The target was a YdhG-like domain-containing protein.

Target sequence: MASTPVTTYVAGLAPPLREVAERLVEILDAGLEGRDGVMWHGHPVWMDGKTPVAGFKAYSAYVTLMLWQGQRIDDATGRLAGSGSAQMASTKIATVDDIGEATISGWLQAVDDLPAA

Starting nanobody, numbered sequentially along the chain: EVQLLESGGGLVQAGDSLRLSCAASGRTFFVKYMGWFRQAPGKEREFVAAIRSYDGATYYADSVKGRFTISRDNAKNTVYLQMNSLKPEDTAIYYCAAIKLRKRPRPDVESEYDYWGQGTQVTVSS

Predicted complex (target, then binder):
Amino acid sequence: MASTPVTTYVAGLAPPLREVAERLVEILDAGLEGRDGVMWHGHPVWMDGKTPVAGFKAYSAYVTLMLWQGQRIDDATGRLAGSGSAQMASTKIATVDDIGEATISGWLQAVDDLPAA
Amino acid sequence: EVQLLESGGGLVQAGDSLRLSCAASGRTFFVKYMGWFRQAPGKEREFVAAIRSYDGATYYADSVKGRFTISRDNAKNTVYLQMNSLKPEDTAIYYCAAIKLRKRPRPDVESEYDYWGQGTQVTVSS
């Protein structure tokens, strides 16, 4: 559930990034029920206790969606780009039309089903 | 919000086959499992089968393994229950149900299910 600081961050964004972020909040709130959306290191993050699960950060031209375990899941779309050291993967979203809701939902489901490390 | 509508119930003879359908509408991309439960007269509702949305993994009650098959048409947001070698003991109201996305729900547990259809009657005569 996104906190008030997260909704304040989103409201401060310019279009089209505000609409992208609003949609991402909706997707993450629904897909990560029981995880809180908080501001963490200056951008929204959905936390499982003290552990980050997913989040996003707006830049000038796009919003980056981040999955902290994103290298551990299969991504048939090829949209997730990994970092080698943190098991993290991310993707850049410039417009609402670039959002694949079913794809993101599938990533969140796959992350939730990952075995404990 | 997700809405579920069952169809395909009816009266059949023992040994016959029947195919149930469950059409899902609304915000279906947040559905993690779809499944079937059944309630015979005078009995508690019991788990029959479930399918996980993102990879198609299936789960069956022991009483239907080998006779029933659950499947999904992703394009239509529709789940099917193919029921073969039907027995009088399979007579029940069959309910479609769905679990929304959350961490590690148990697909064979009735209280885990968030959305329910109104049911369709299946009657198997000897």

All structures and binding outcomes described here were predicted by computation, and none was measured.

The first variant carried Arg104→Ile in the binder's CDR3, and its predicted effect was negative. The arginine had hydrogen-bonded to the backbone of target Asp113 and Leu114 while resting against Asp113. Isoleucine has no side-chain group that can make such bonds, but the variant could not be placed reliably on the target, so its contacts remained unknown. The starting design was kept.

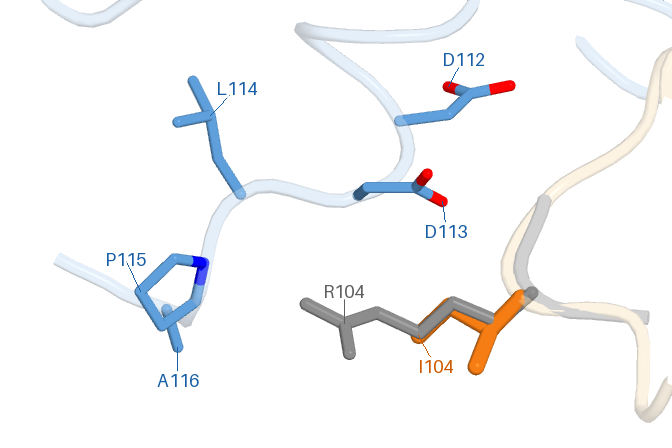
Binder Arg104→Ile beside target Asp112 to Ala116, with the old side chain in gray, the new one in orange and the target's residues in blue. Each close-up shows one of several predicted models, with close polar atoms joined by dashes; the description keeps to bonds found in a majority of the models.

Arg104→Trp, at the same binder position, also ranked lower than the starting design. Again no dependable binding geometry emerged. A bulky, mostly nonpolar ring was probably a poor substitute for a flexible polar chain beside the target's backbone and acidic side chains.

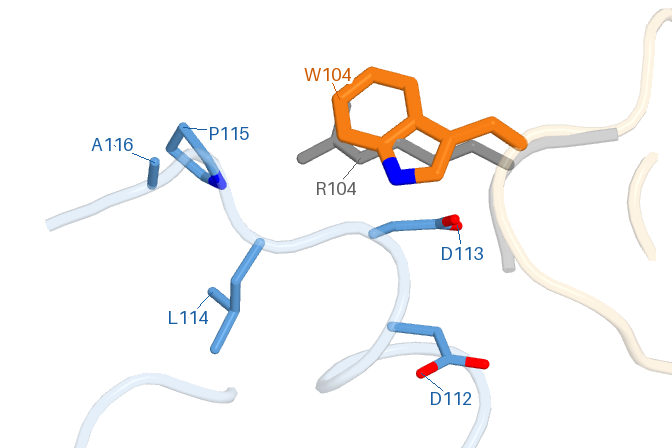
Binder Arg104→Trp near target Asp112, Asp113 and Leu114.

In CDR1, the replacement Phe29→Ala was computed to be favorable, and this variant became the best design so far. The phenylalanine had lain against target Glu101 and Ala102. Alanine kept the Glu101 contact and the hydrogen bond from its own backbone to target Ser105, and neighbouring binder Phe30 now reached Glu101 too. The gain came even though binder Arg27 lost its salt bridge to target Glu26 and binder Arg104 lost its bond to the backbone of target Asp113. The smaller side chain may have let the loop settle more comfortably against the helix.

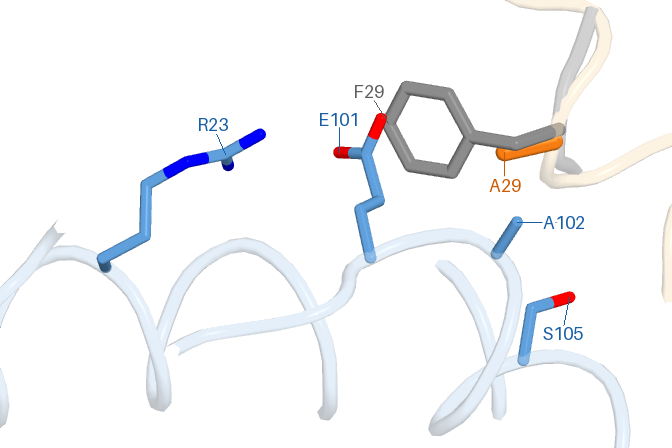
Binder Phe29→Ala with target Arg23, Glu101, Ala102 and Ser105.

With Ala29 in place, binder Arg104→Lys was predicted to be tolerated, with no real gain, and arginine was retained. In this background the arginine bonded to the backbone of target Asp112 and Leu114, whereas lysine simply leaned on target Asp113. Those hydrogen bonds therefore seemed dispensable when another polar side chain filled the position.

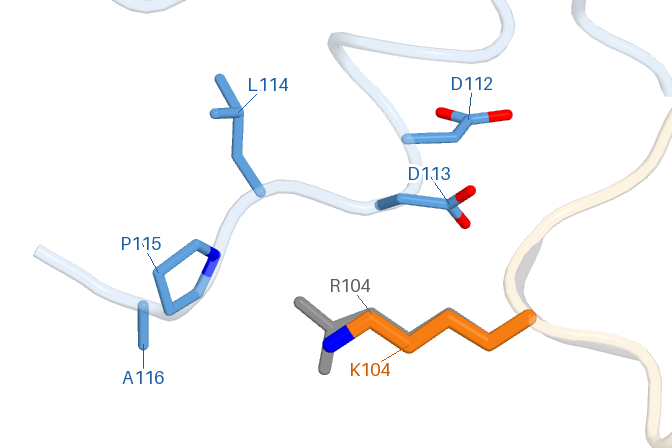
Binder Arg104→Lys alongside target Asp112 to Ala116.

Lys32→Glu in CDR1 was predicted to be severely damaging. The binder's lysine had packed against target Gln109 and formed a salt bridge with target Asp113, and with glutamate the nanobody had no trustworthy placement. The likely cause was that reversing the charge both removed the ion pair and brought a carboxylate toward an already acidic stretch of helix.

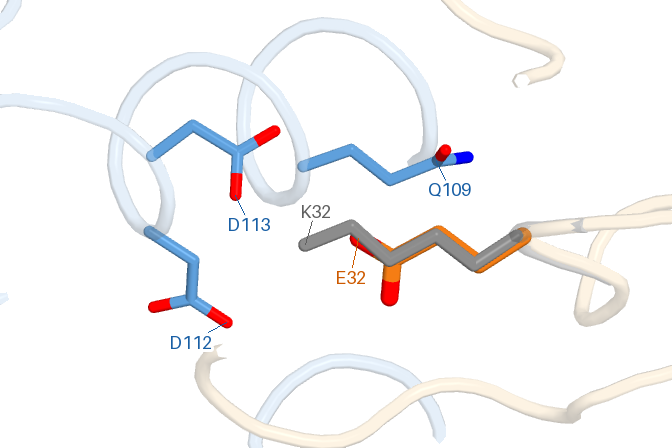
Binder Lys32→Glu, laid onto the earlier design's pose, with target Gln109, Asp112 and Asp113.

The variant with Arg52→Glu in CDR2 ranked far lower than the best design so far. Binder Arg52 had also been salt-bridged to target Asp113, and this reversal likewise left the pose uncertain. Together, the two results suggested that Asp113 favored positive neighbours and repelled negative ones. Both basic residues stayed.

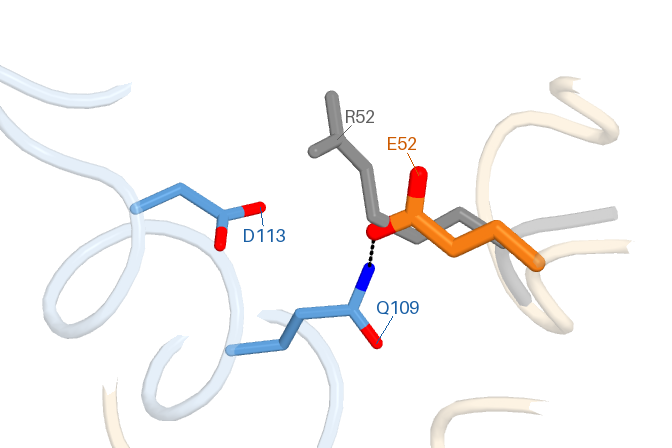
Binder Arg52→Glu with target Gln109 and Asp113.

Binder Arg104→Trp was tried again, now alongside Ala29, and was computed to be unfavorable. This time the complex could be modelled. Where arginine had bonded to the backbone of target Asp112 and Leu114, tryptophan only grazed those residues and Asp113. The large ring apparently found no surface to bury itself against, and it was not adopted.

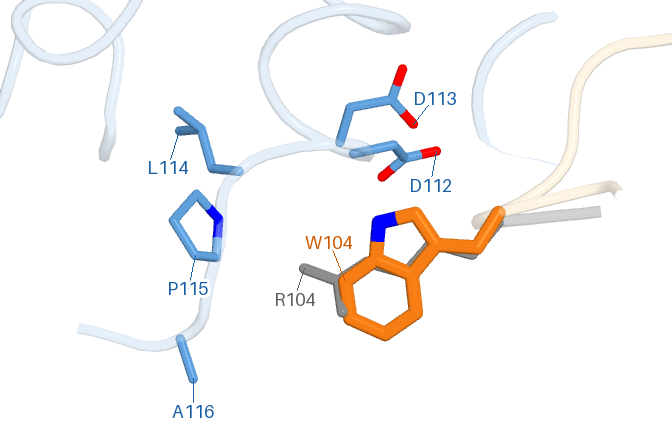
Binder Arg104→Trp next to target Asp112 to Ala116.

With Phe30→Leu in CDR1, the modelled interface improved, and the replacement was carried forward. The phenylalanine had packed against target Ile27, Ala30, Gly31, Glu101 and Ser105, while leucine only brushed target Ala30 and Glu101, so local packing did not explain the gain. Elsewhere, binder Ala29 reached target Ala102, and both binder Lys32 and the backbone of binder Arg102 formed hydrogen bonds to target Gln109. The bond from Ala29 to target Ser105 disappeared, as did the salt bridge between binder Lys100 and target Glu33. Removing the ring may have allowed a better overall seating around Gln109.

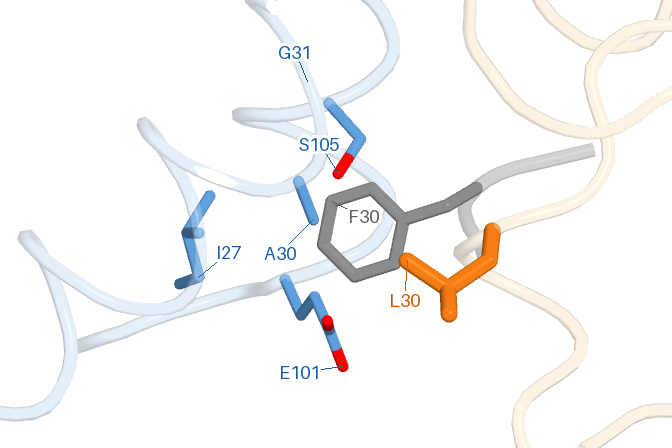
Binder Phe30→Leu among target Ile27, Ala30, Gly31, Glu101 and Ser105.

Leu101→Ala in CDR3 was predicted to be advantageous and joined Ala29 and Leu30 in the best design so far. Alanine touched target Gln109, as leucine had. In CDR1, the backbone of Ala29 gained a hydrogen bond to Gln109, and Leu30 settled against target Ala30. Binder Lys32 shifted its hydrogen bond to the backbone of Gln109, while binder Arg102 lost its bond to that residue. A methyl group seemed sufficient here, and the reduced bulk may have helped CDR1 fit against the target.

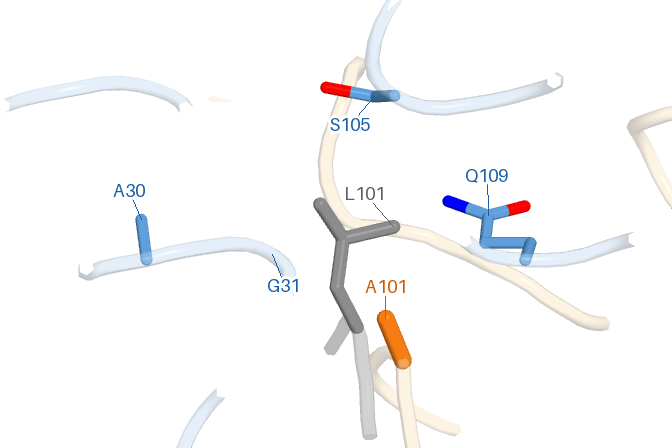
Binder Leu101→Ala with target Ala30, Gly31, Ser105 and Gln109.

On this new background, the predicted effect of binder Arg104→Tyr was neutral, so arginine stayed. The arginine now lay against target Asp113, bonded to it through the binder's backbone, and also bonded to the backbone of target Leu114. Tyrosine preserved the packing and the Leu114 bond. Its polar hydroxyl might explain why this ring was accepted when tryptophan had not been, although the backgrounds differed.

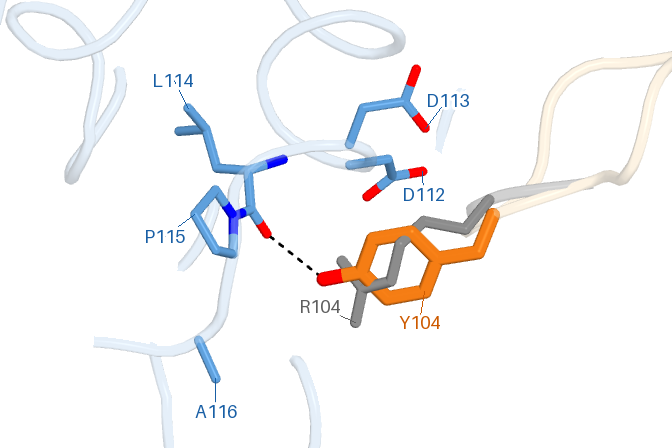
Binder Arg104→Tyr beside target Asp112 to Ala116.

Binder Arg104→Asn ranked about level with the best design so far and was not carried forward. Asparagine kept only the hydrogen bond from its backbone to target Asp113. Binder Arg52 lost its salt bridge to Asp113, but binder Lys103 was also no longer close to the similarly charged target Arg35. The lost attraction and the relieved repulsion may have roughly cancelled.

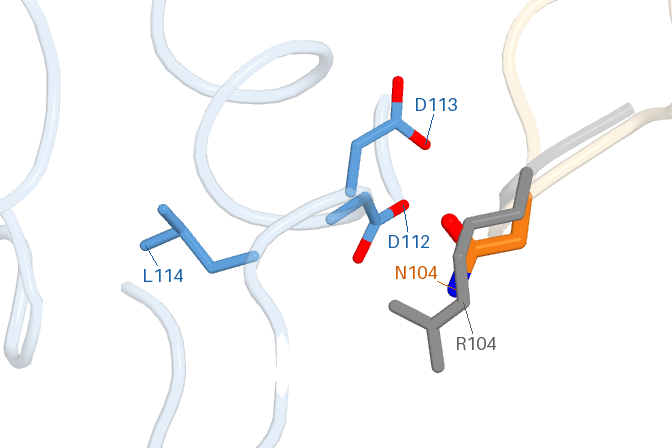
Binder Arg104→Asn with target Asp112, Asp113 and Leu114.

The replacement Arg104→Gln was predicted to be tolerated, again without displacing arginine. The binder's backbone bond to target Asp113 survived, the packing there and the bond to target Leu114 were lost, and binder Lys103 no longer sat near target Arg35. Since both neutral amides were accepted, a positive charge did not appear necessary at position 104.

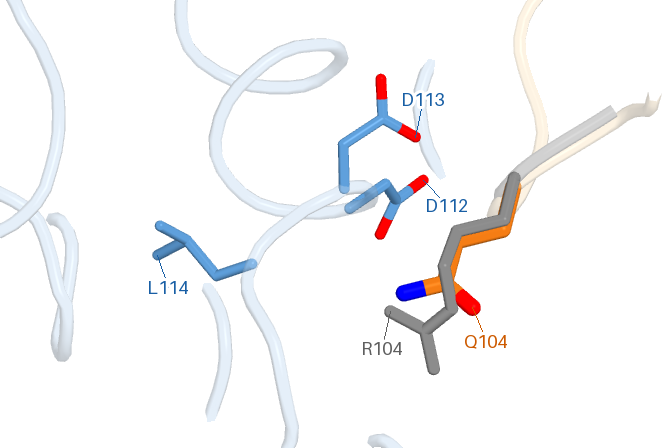
Binder Arg104→Gln near target Asp112, Asp113 and Leu114.

In CDR2, Ser53→Asn made no appreciable difference to the ranking, and serine was kept. The binder's serine had made only glancing contact with target Gln109, and asparagine formed no lasting contact at all. The position seemed to contribute little, despite lying between two residues that engaged the target.

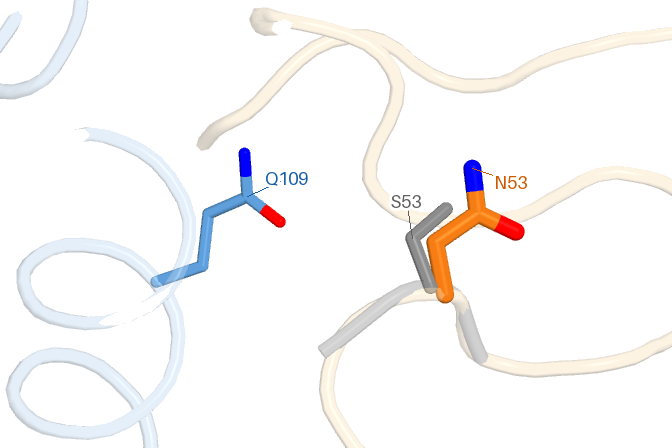
Binder Ser53→Asn and target Gln109.

When the adjacent CDR2 residue underwent Tyr54→Leu, the modelled interface deteriorated sharply. Tyrosine had stretched along the target helix over Gly106, Gln109, Ala110 and Asp113, and had hydrogen-bonded to Asp113. Leucine still covered Gly106, Gln109 and Ala110 but no longer reached the aspartate. Binder Arg52 also lost its salt bridge to Asp113, and binder Lys32 its bond to the Gln109 backbone. New packing of binder Arg27 against target Glu101 did not compensate, nor did the separation of binder Lys103 from target Arg35. The tyrosine, which was retained, probably helped organize the polar network around Asp113 in a way that an aliphatic side chain could not.

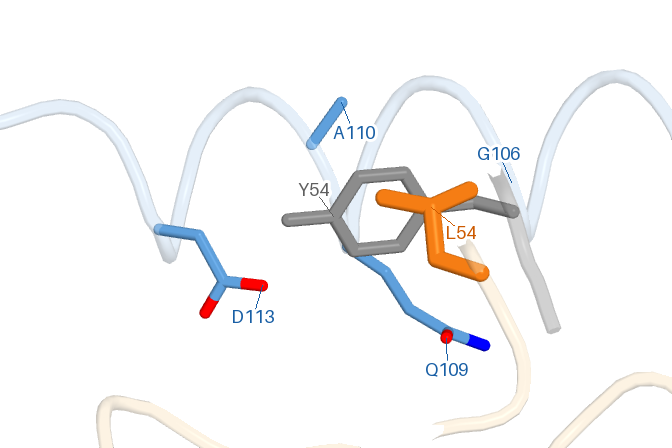
Binder Tyr54→Leu with target Gly106, Gln109, Ala110 and Asp113.

Binder Arg104→Pro had a negative predicted effect and was set aside. Proline rested against target Asp112 in place of arginine's contacts with target Asp113 and Leu114, and binder Lys103 lost its own packing on Asp112. Proline has neither a backbone NH nor a polar side chain, and it restricts loop shape, any of which could have contributed.

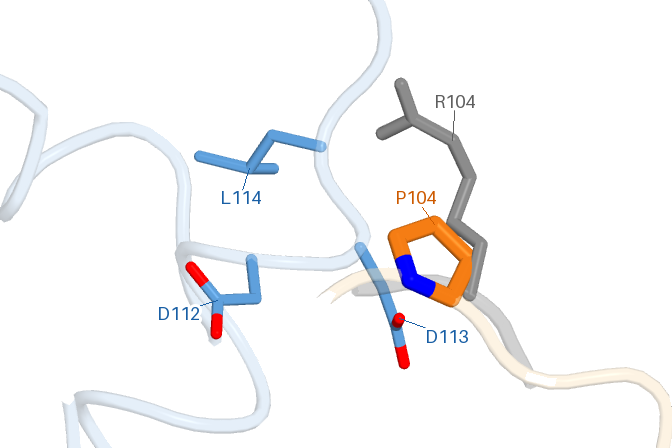
Binder Arg104→Pro beside target Asp112, Asp113 and Leu114.

Arg52→Ile in CDR2 was computed to be strongly unfavorable. Isoleucine could not reproduce the salt bridge to target Asp113, and no convincing arrangement of the complex was found. Because an uncharged residue also fared so poorly, repulsion was probably not the whole explanation for the earlier glutamate result. The arginine's charge or reach appeared valuable in itself.

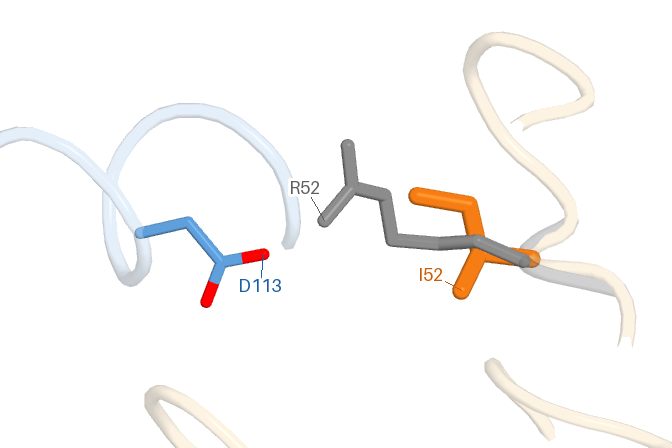
Binder Arg52→Ile, laid onto the earlier design's pose, with target Asp113.

The variant carrying Ala29→Arg in CDR1 ranked far lower. Alanine had fitted against target Glu101 and Ala102, with its backbone bonded to target Gln109, whereas arginine kept only the Ala102 contact. Binder Arg27 lost a salt bridge to Glu101, although it also escaped the nearby positive charge of target Arg23. The new arginine formed no ion pair with Glu101 in return. As alanine had outranked phenylalanine too, limited room was the simplest inference.

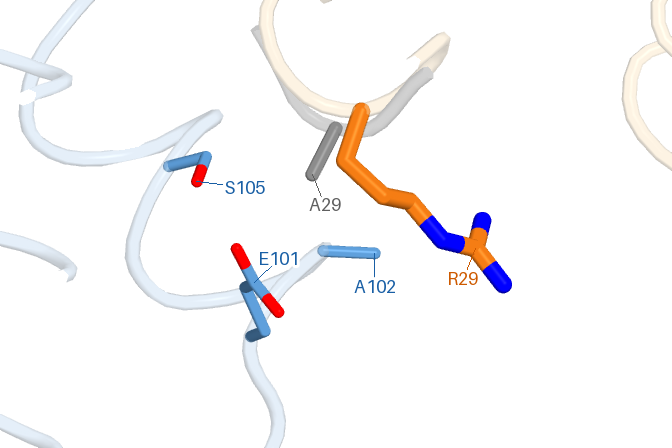
Binder Ala29→Arg with target Glu101, Ala102 and Ser105.

The best design overall combined Phe29→Ala, Phe30→Leu and Leu101→Ala. It ranked far higher than the starting nanobody, and its interface was predicted with confidence.

Final sequence: EVQLLESGGGLVQAGDSLRLSCAASGRTALVKYMGWFRQAPGKEREFVAAIRSYDGATYYADSVKGRFTISRDNAKNTVYLQMNSLKPEDTAIYYCAAIKARKRPRPDVESEYDYWGQGTQVTVSS

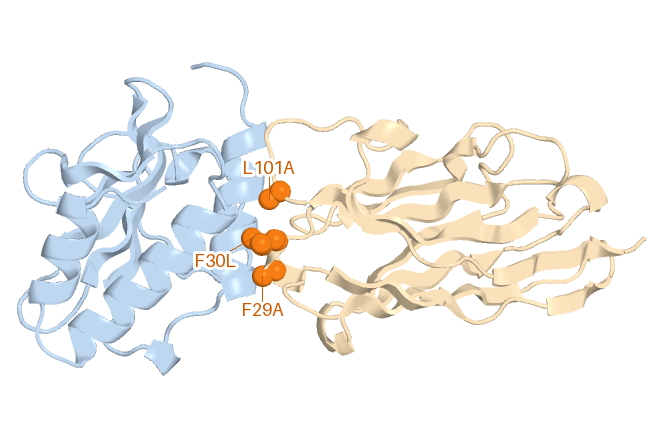
The whole final complex, with the target in pale blue, the binder in pale orange and the changed side chains Ala29, Leu30 and Ala101 as orange spheres.

Taken together, the predictions favored a binder centred on target Asp113 and Gln109. Binder Lys32 and Arg52 supplied long, positive side chains that paired with Asp113, while Tyr54 laid an aromatic ring along the helix and hydrogen-bonded to the same aspartate. In the final model, further salt bridges joined binder Arg27, Lys100 and Lys103 to target Glu101, Glu33 and Asp48, respectively, although no replacement tested them directly.

Around this core, the predictions favored less bulk, with alanine at binder positions 29 and 101 and leucine over phenylalanine at 30. Binder position 104 accepted side chains with a polar end, as arginine, lysine, tyrosine, asparagine and glutamine fared similarly, and position 53 accepted serine or asparagine. The computed outcomes argued against isoleucine, tryptophan or proline at 104 and against large residues at 29, especially arginine. They also weighed heavily against an acidic residue at 32 or 52, and against an aliphatic one at 52 or 54 that gave up the polar contact with target Asp113.